# Nanobody variants against a bacterial rRNA methyltransferase

The target is the bacterial 23S rRNA (Cytidine1920-2'-O)/16S rRNA (Cytidine1409-2'-O)-methyltransferase.

Target sequence: MAKTRVDQMLVDRGLAESRTRAQALIMAGLVFAGTRKVDKPGQTLAEDVALDVRGRDHPWVSRGGIKLAHGLDHFGWDVTDTVAIDVGSSTGGFTDVLLSRGAARVYAVDSGTNQLAWKLRQDPRVVVHEQTSARILTAAHIPEPVDLIVCDASFIGLAKVLERPMSFATPGARLLALIKPQFEAGRSEVGKGGVVRDPEVRTRVCDAVVAWLSASGWPVSGVVESPITGPEGNVEYLVAAIRD

Starting nanobody, numbered sequentially along the chain: EVQLVESGGGVVQPGRSLRLSCAASGFTISKYNMHWVRQAPGKGLEWIGNILRIGVAVYNPSLKSLVTISRDDSTNTLYLQMNSLRAEDTAIYYCARADGGKFYVGPGTDGLAYWGKGTLVTVSS

Here is the predicted structure of the unmutated complex.
């Protein structure tokens, strides 16, 4: 039987976001193989061993899943049997939420390489498009209409990153995306450390996104603050819209 | 002092239309997202929608075809137009505003800090 380091196994199974995080969890005494505590990050175990992480604030492959789960709950959206695009999928926090809630298919799109957690990559409902900008998606990438678009993309404004994915949606399709003020605001409005601290700038950014979606045939259903900040501490918002 | 005063409620026959007003004082209405919320007898609060300071309205999807929110900046007044009223639209109607510096649209009412006293609409034959 193949054996693997437990810290790598935690990453591969989506129980930790990185080997560094996995090692921290193990050193904190939060990782168990069955009933036995795992206390060494480099310990090797059989690849099929049951692992449990106690004290996690979420069950997803990344904390990004907290954002989408909150949005789906707040807006009362059932994603059973949906065909979705996950724009900026990264490790797959959003994809993980969609699958756990019964999505039929998820197109996981990301410009990076080897980001998606292994458990998600193996799921037959997931179609992986890494090294692929959402802005250049074609019918070959997305060969069917979609009824849900979710987006947690970084380093780009929503209007730019969503224009192409939105072209695959049908009337009645739903959109749930992060408004990230640090990526919508002008350069002079982003403070030290890449954080938008001015509430007026955040309000102006959100107004502009709502206006853009409305003008694009996607009337907004609501906007709420994300339950967690971005990695640098930015306040972020969840916007929900439904295509006309 | 922030004050919101709703008016225009009353008894109205099913199928009719009604326009509610919310006079705002102590602040400039066009600088805030303004909301309408209602509460039917024995029920919880139901968010109707808002109008952003940029003039774009956002609605509860279940009510979108029945209501229109507008604002007159020159009179500092928010409006709710309701059409094709039914008995289930009987409620106390409130206008509301979020706390300063917060961006909130809905659904839900958790982000709303300032409320009017409400105006009663009764839809009855």
């Amino acid at each position: 039987m193949a054996k693997t380091r437990v810290d790598q196994m935690l990453v591969d199974r989506g129980l930790a976001e990185s080997r560094t995080r996995a090692q921290a969890l193990i050193m904190a005494g939060l990782v168990f193989a069955g009933t036995r505590k795992v206390d060494k990050p480099g310990q090797t175990l059989a690849e099929d061993v049951a692992l449990d992480v106690r004290g996690r604030d979420h069950p997803w492959v990344s904390r990004g899943g907290i954002k989408l789960a909150h949005g789906l709950d707040h807006f009362g959206w059932d994603v059973t049997d949906t065909v979705a695009i996950d724009v900026g999928s990264s490790t797959g926090g959003f994809t993980d939420v969609l699958l756990s809630r019964g999505a039929a298919r998820v197109y996981a799109v990301d410009s990076g390489t080897n980001q998606l957690a292994w458990k998600l990559r193996q799921d037959p409902r997931v179609v992986v498009h890494e090294q692929t900008s959402a802005r250049i998606l074609t019918a070959a990438h997305i060969p069917e209409p979609v009824d849900l678009i979710v987006c947690d993309a970084s380093f780009i404004g929503l209007a730019k990153v969503l224009e192409r994915p939105m072209s695959f949606a049908t009337p009645g399709a739903r959109l749930l995306a992060l408004i990230k003020p640090q990526f919508e605001a002008g350069r002079s409005e982003v403070g030290k450390g890449g954080v938008v601290r001015d509430p007026e700038v955040r309000t102006r950014v959100c107004d502009a996104v709502v206006a853009w979606l409305s003008a694009s045939g996607w009337p907004v259903s609501g906007v709420v603050e994300s339950p967690i900040t971005g990695p640098e501490g930015n306040v972020e918002y969840l916007v929900a819209a439904i295509r006309d | 002092e922030v004050q919101l005063v709703e008016s225009g409620g009353g008894v109205v026959q099913p199928g009719r239309s009604l326009r509610l007003s919310c006079a705002a004082s102590g602040f400039t209405i066009s600088k805030y997202n303004m909301h309408w919320v209602r509460q039917a007898p024995g029920k919880g609060l139901e968010w109707i929608g808002n109008i952003l300071r940029i003039g774009v309205a956002v609605y509860n999807p279940s009510l979108k075809s029945l209501v229109t929110i507008s604002r007159d900046d020159s009179t500092n007044t928010l409006y709710l137009q309701m059409n094709s009223l039914r008995a289930e639209d009987t409620a106390i109607y409130y206008c509301a505003r979020a706390d300063g510096g917060k961006f909130y649209v809905g659904p839900g009412t958790d982000g709303l800090a300032y409320w009017g006293k409400g105006t009663l609409v009764t839809v009855s034959s």

All structures and outcomes here are predictions drawn from a modelled interface, and none is a measurement.

## Variant 1: Leucine in place of Val56

The first variant puts leucine in place of Val56, a residue in the binder's CDR2 loop that rests against Ala211 on a target helix. The modelled interface improves, and this variant becomes the current lead.

Leu56 keeps that contact and also reaches the target's Val210, although a salt bridge between binder Lys64 and target Asp244 disappears. A modestly longer hydrocarbon side chain probably fits this nonpolar part of the helix better.

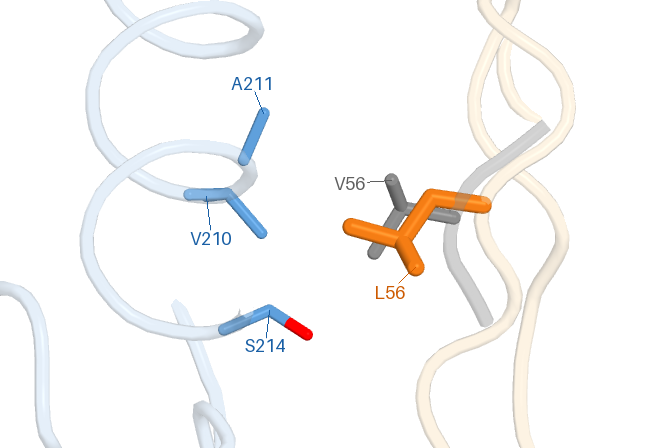
Leucine (orange) in place of Val56 (gray), with target residues Val210, Ala211 and Ser214 in blue. The close-ups each come from a single predicted structure, whose polar contacts are dashed; the text goes by what most predictions agree on, which may be fewer bonds.

## Variant 2: Tyrosine in place of Arg53

Arg53, also in CDR2, forms salt bridges with the target's Glu200 and Asp207 and lies against its Thr203. With tyrosine in its place, the modelled interface deteriorates sharply, and the current lead stands.

No reliable binding arrangement emerges, so the new contacts are unknown. A likely cause is the loss of a long, positively charged side chain that can span two acidic residues on one face of the helix.

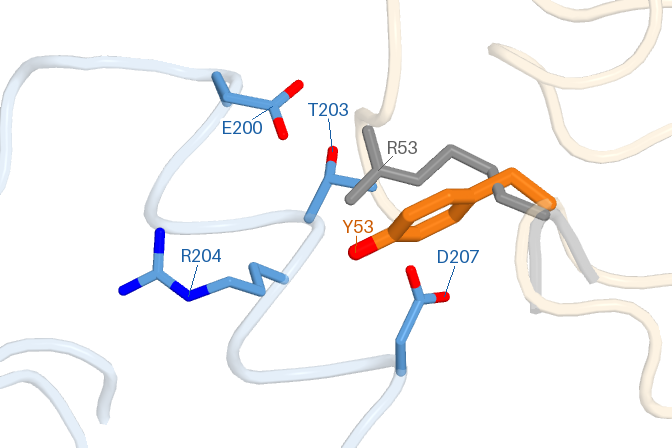
Tyrosine in place of Arg53, overlaid on the earlier design's pose, with target Glu200, Thr203, Arg204 and Asp207.

## Variant 3: Glutamine in place of Arg53

Glutamine in place of Arg53 offers the same two target acids a flexible, polar but neutral partner. The modelled interface deteriorates, so arginine stays.

Gln53 still touches the target's Thr203, but both salt bridges are gone. This suggests that polarity cannot stand in for arginine's charge and reach.

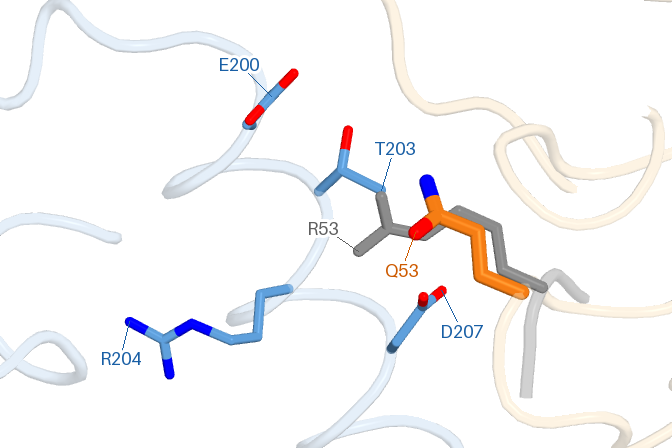
Glutamine in place of Arg53, beside target Glu200, Thr203, Arg204 and Asp207.

## Variant 4: Isoleucine in place of Val58, glycine in place of Asp99

Two replacements arrive together: isoleucine in place of Val58, a CDR2 residue touching the target's Val220, and glycine in place of Asp99, a CDR3 residue with no persistent target contact. The modelled interface improves, and both pass into the current lead.

Ile58 meets the same target valine, and Gly99 likewise has no steady partner. Elsewhere, binder Leu56 loses its close packing with target Val210, as does binder Pro107 with target His74. These contacts do not explain the gain. Isoleucine may fill space better, or glycine may let CDR3 settle differently, but neither can be credited alone.

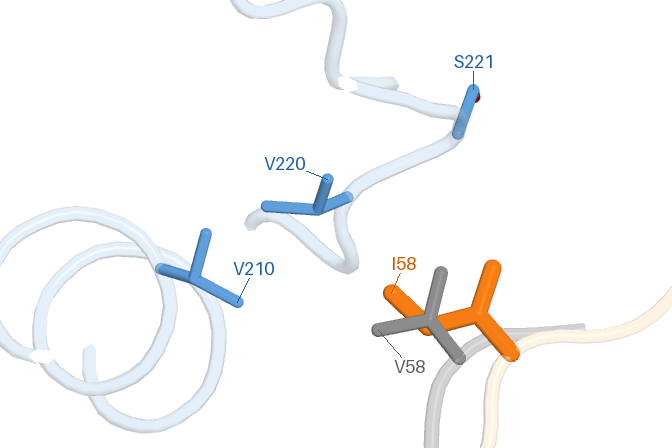
Isoleucine in place of Val58, with target Val210, Val220 and Ser221.

## Variant 5: Valine in place of Leu56

In the current lead, Leu56 only grazes the target's Val210 and Ser214. Valine in its place restores the starting residue. The result is a large deterioration of the modelled interface, and leucine is retained.

Val56 brushes the same two residues, so the contacts do not account for the size of the loss. Its direction agrees with variant 1, however: leucine is favored over valine in both backgrounds.

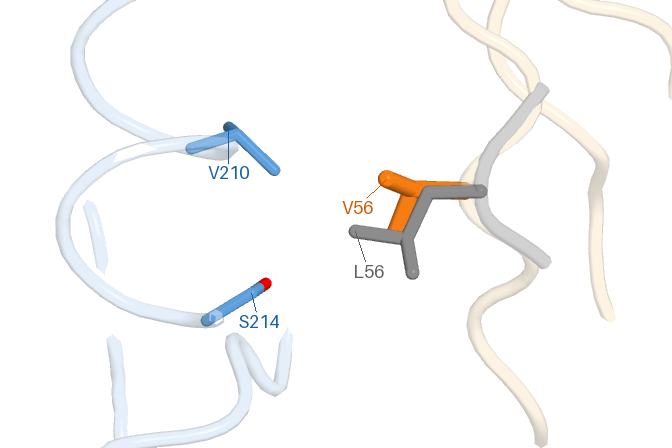
Valine in place of Leu56, near target Val210 and Ser214.

## Variant 6: Histidine in place of Pro107

Pro107 in CDR3 sits against the target's Phe75, and its backbone forms a hydrogen bond to the neighboring His74. When histidine takes its place, the modelled interface deteriorates severely. The current lead is unchanged.

The variant cannot be placed on the target with confidence. Proline both restricts the backbone and presents a compact nonpolar ring, and histidine plausibly gives up both advantages.

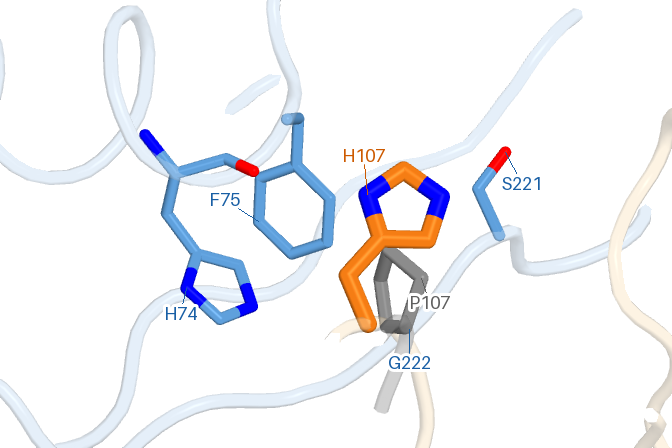
Histidine in place of Pro107, with target His74, Phe75, Ser221 and Gly222.

## Variant 7: Serine in place of Ile58, leucine in place of Gly106

This variant combines serine in place of Ile58, which contacts target Val220, with leucine in place of Gly106, whose backbone hydrogen-bonds to that of Val223 in a target strand. The modelled interface deteriorates greatly, and neither replacement is kept.

There is no dependable model of the complex to inspect. Serine removes nonpolar surface, while leucine may crowd the strand or disfavor a backbone shape that glycine allows. Either or both could be responsible.

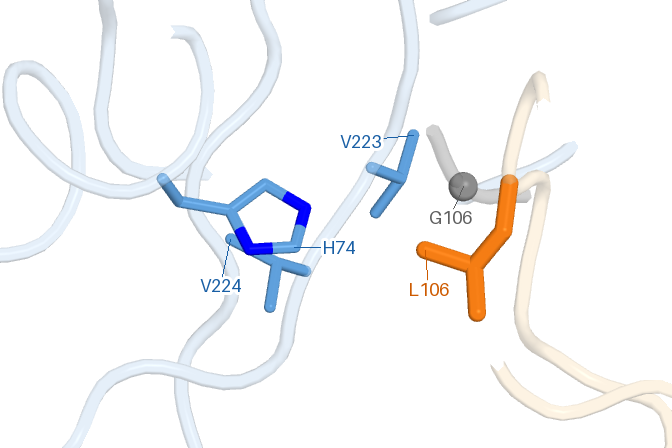
Leucine in place of Gly106, with target His74, Val223 and Val224.

## Variant 8: Serine in place of Pro107

Serine in place of Pro107 brings a small polar residue to the site that meets the target's His74 and Phe75. A steep deterioration of the modelled interface follows, and proline remains.

Ser107 makes only glancing contact with His74, without the hydrogen bond or the packing against Phe75. Binder Ile58 gains a contact with target Val210, which does not compensate. Since a small residue fares badly as well as a larger one, the loss of proline's shape and rigidity is a likelier cause than crowding alone.

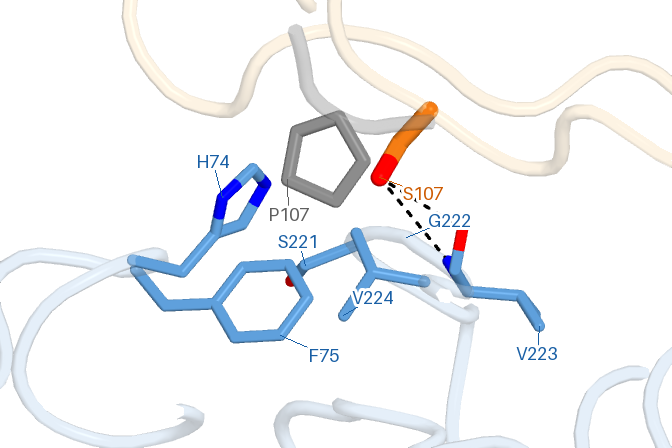
Serine in place of Pro107, with the earlier binder overlaid on the new pose, among target His74, Phe75 and Ser221 through Val224.

## Variant 9: Phenylalanine in place of Leu52

Leu52 in CDR2 lies against the target's Val210. With phenylalanine in its place, the modelled interface deteriorates, and the variant is set aside.

Phe52 preserves the local contact, but in CDR3, Val105 no longer packs against target Val223 and Gly106 loses its backbone hydrogen bond to that residue. The larger ring may shift the binder enough to loosen a different loop.

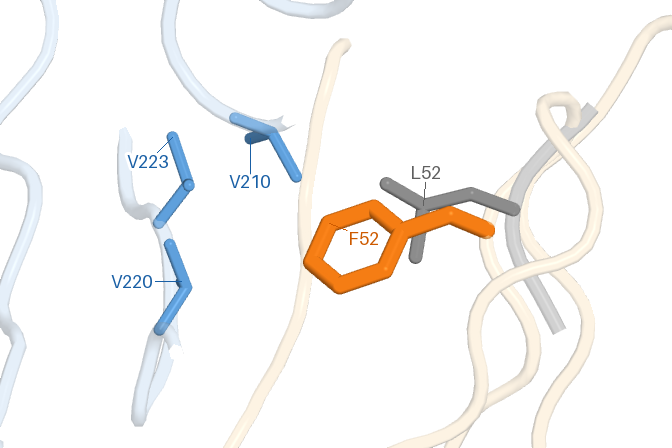
Phenylalanine in place of Leu52, with target Val210, Val220 and Val223.

## Variant 10: Histidine in place of Arg53, serine in place of Pro107

Here histidine stands in place of Arg53, the partner of target Glu200, Thr203 and Asp207, and serine in place of Pro107, the partner of target His74 and Phe75. The modelled interface deteriorates heavily, leaving the current lead as it is.

The binder's position on the target is uncertain. Ser107 was already very costly by itself, so this pair reveals little about the histidine.

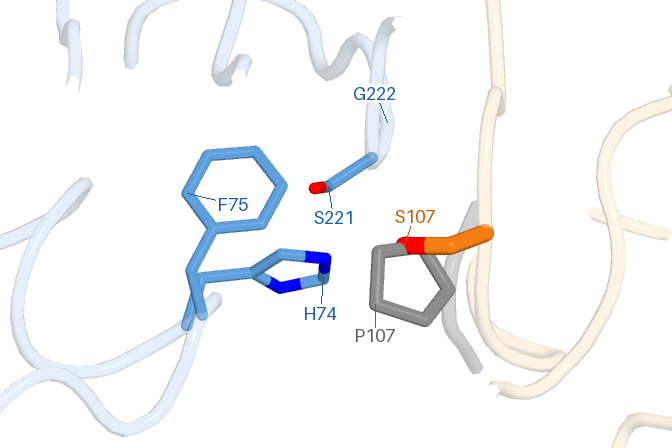
Serine in place of Pro107, overlaid on the earlier design's pose, with target His74, Phe75, Ser221 and Gly222.

## Variant 11: Lysine in place of Val105, asparagine in place of Gly106

Adjacent CDR3 residues change, with lysine in place of Val105 and asparagine in place of Gly106. Both original residues form main-chain hydrogen bonds with target Val223, and the valine also nestles against target Gly222 and Val223. The modelled interface deteriorates by a wide margin, and both replacements are dropped.

No trustworthy arrangement is predicted. Backbone pairing requires a close approach, which a long charged side chain or the loss of glycine could hinder. The two effects cannot be separated here.

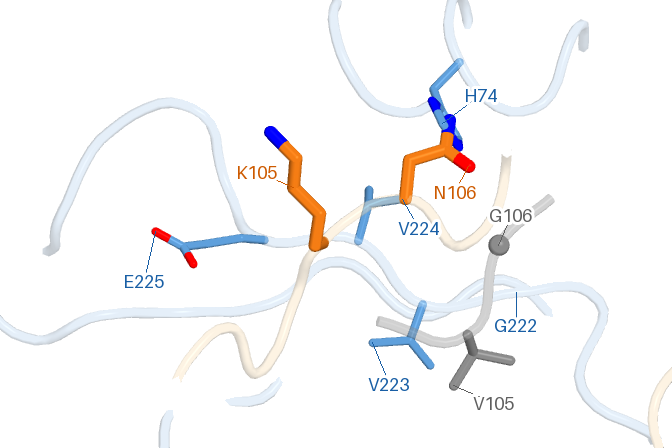
Lysine in place of Val105 and asparagine in place of Gly106, overlaid on the earlier design's pose, with target His74 and Gly222 through Glu225.

## Variant 12: Tyrosine in place of Arg53

Tyrosine in place of Arg53 returns, now alongside Ile58 and Gly99. In this background the arginine still bridges the target's Glu200 and Asp207 and touches its Thr203. Once more the modelled interface deteriorates sharply, and arginine is kept.

As in variant 2, the complex cannot be modelled reliably. The intervening replacements do not appear to relieve the need for a positive charge here.

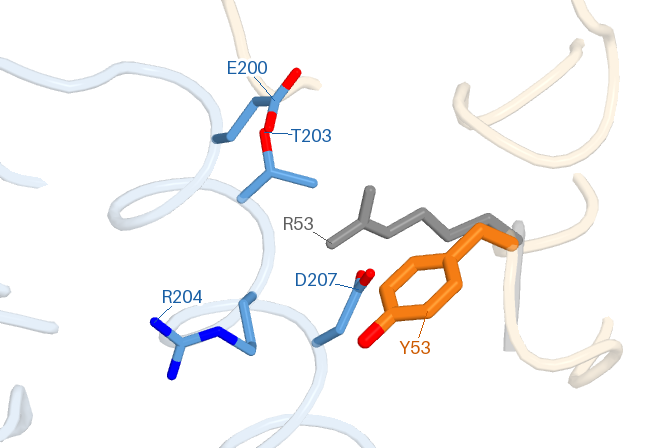
Tyrosine in place of Arg53, with target Glu200, Thr203, Arg204 and Asp207.

## Variant 13: Tryptophan in place of Pro107

Tryptophan in place of Pro107 sets a large aromatic group where proline meets the target's His74 and Phe75. The modelled interface deteriorates drastically, so the current lead holds.

The prediction settles on no convincing placement. Although aromatic rings can stack with one another, tryptophan probably cannot reproduce the constrained loop shape and close fit of proline.

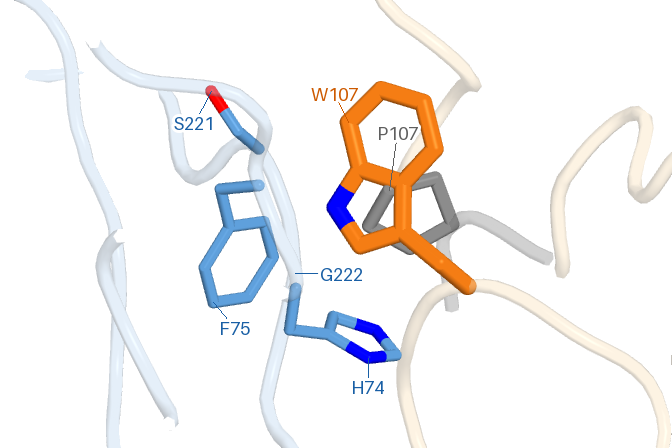
Tryptophan in place of Pro107, with target His74, Phe75, Ser221 and Gly222.

## Variant 14: Histidine in place of Arg53

Histidine in place of Arg53 now appears alone, at the position that engages target Glu200, Thr203 and Asp207. The deterioration of the modelled interface is large, and the replacement is not carried forward.

His53 touches Thr203 and Asp207 and hydrogen-bonds to the latter, but forms neither salt bridge. A new one between binder Lys102 and target Glu225 does not make up the loss. Histidine is shorter than arginine and mostly uncharged at neutral pH, which again points to charge and reach.

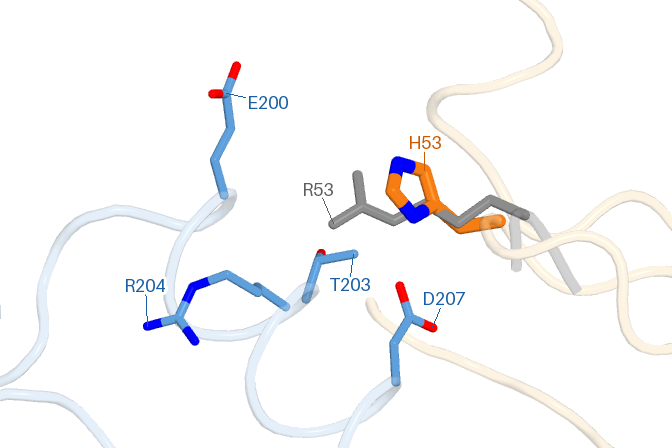
Histidine in place of Arg53, with target Glu200, Thr203, Arg204 and Asp207.

## Variant 15: Tryptophan in place of Leu56

Leu56 lightly brushes the target's Val210 and Ser214. On putting tryptophan in its place, the modelled interface deteriorates, and leucine stays.

Trp56 makes firmer contact, against target Ala211 and Ser214, so the contacts alone do not explain the decline. With both valine and tryptophan ranking below leucine, the site seems to prefer an intermediate size.

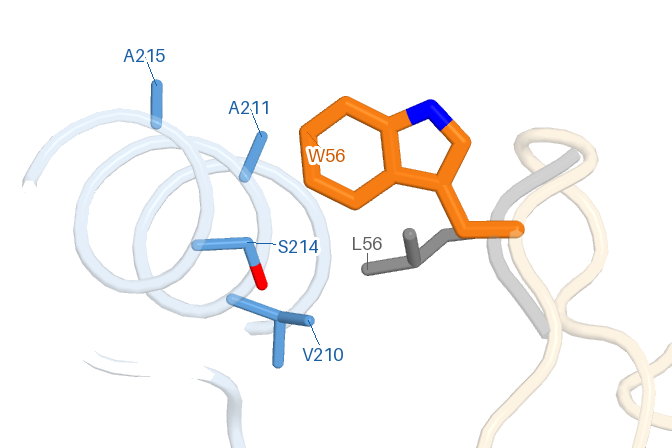
Tryptophan in place of Leu56, with target Val210, Ala211, Ser214 and Ala215.

## Variant 16: Tyrosine in place of Phe103

Phe103 in CDR3 lies among the target's helical Thr203 and Cys206 and its strand residues Val223 and Tyr237. Tyrosine in its place adds a hydroxyl to the ring. The modelled interface improves, making this variant the current lead.

Tyr103 retains all of that packing and adds a hydrogen bond to target Asp207. Binder Lys102 also gains a salt bridge with target Glu225. The likely advantage is that the ring keeps its seat while the hydroxyl finds a nearby acceptor.

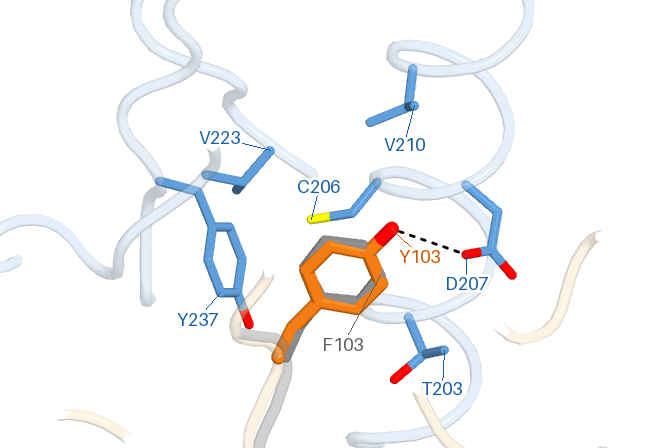
Tyrosine in place of Phe103, with target Thr203, Cys206, Asp207, Val210, Val223 and Tyr237.

## The resulting design

Variant 16 is the best overall. It carries leucine in place of Val56, isoleucine in place of Val58, glycine in place of Asp99 and tyrosine in place of Phe103. Its interface is predicted with confidence and ranks far above that of the start.

Final sequence: EVQLVESGGGVVQPGRSLRLSCAASGFTISKYNMHWVRQAPGKGLEWIGNILRIGLAIYNPSLKSLVTISRDDSTNTLYLQMNSLRAEDTAIYYCARAGGGKYYVGPGTDGLAYWGKGTLVTVSS

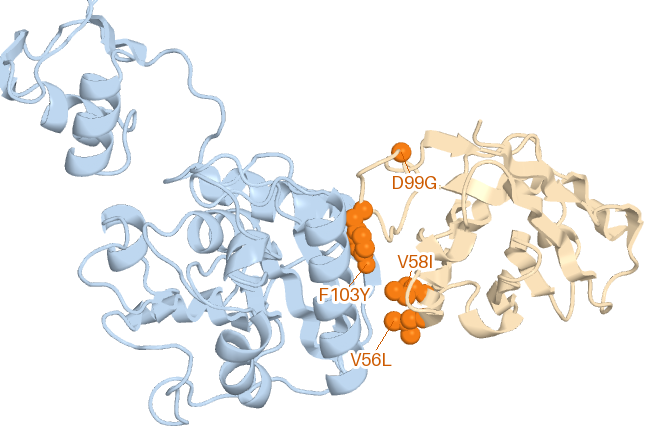
The whole final complex, with the target in pale blue, the binder in pale orange and side chains that differ from the start as orange spheres.

## What this target wants from a binder

The predictions favor a binder that engages both the target helix running through Glu200 to Ser214 and the strand around Val223. In CDR2, they favor arginine at position 53 to pair with the target's Glu200 and Asp207. Around it, medium-sized aliphatic side chains suit the nonpolar target surface of Val210, Ala211 and Val220: leucine at 52 and 56, with isoleucine at 54 and 58. Position 54 is never varied, and Ile58 is supported only together with Gly99.

In CDR3, the predictions favor tyrosine at 103, which combines aromatic packing with a hydrogen bond, and proline at 107 against the target's His74 and Phe75. They also favor keeping Val105 and Gly106 for backbone pairing with target Val223, although that evidence comes from double replacements.

The changes predicted to weaken the interface, and so to avoid, are neutral residues at binder position 53, bulky aromatics at 52 or 56, the shorter valine at 56, the loss of proline at 107 and, less certainly, larger side chains at 105 and 106.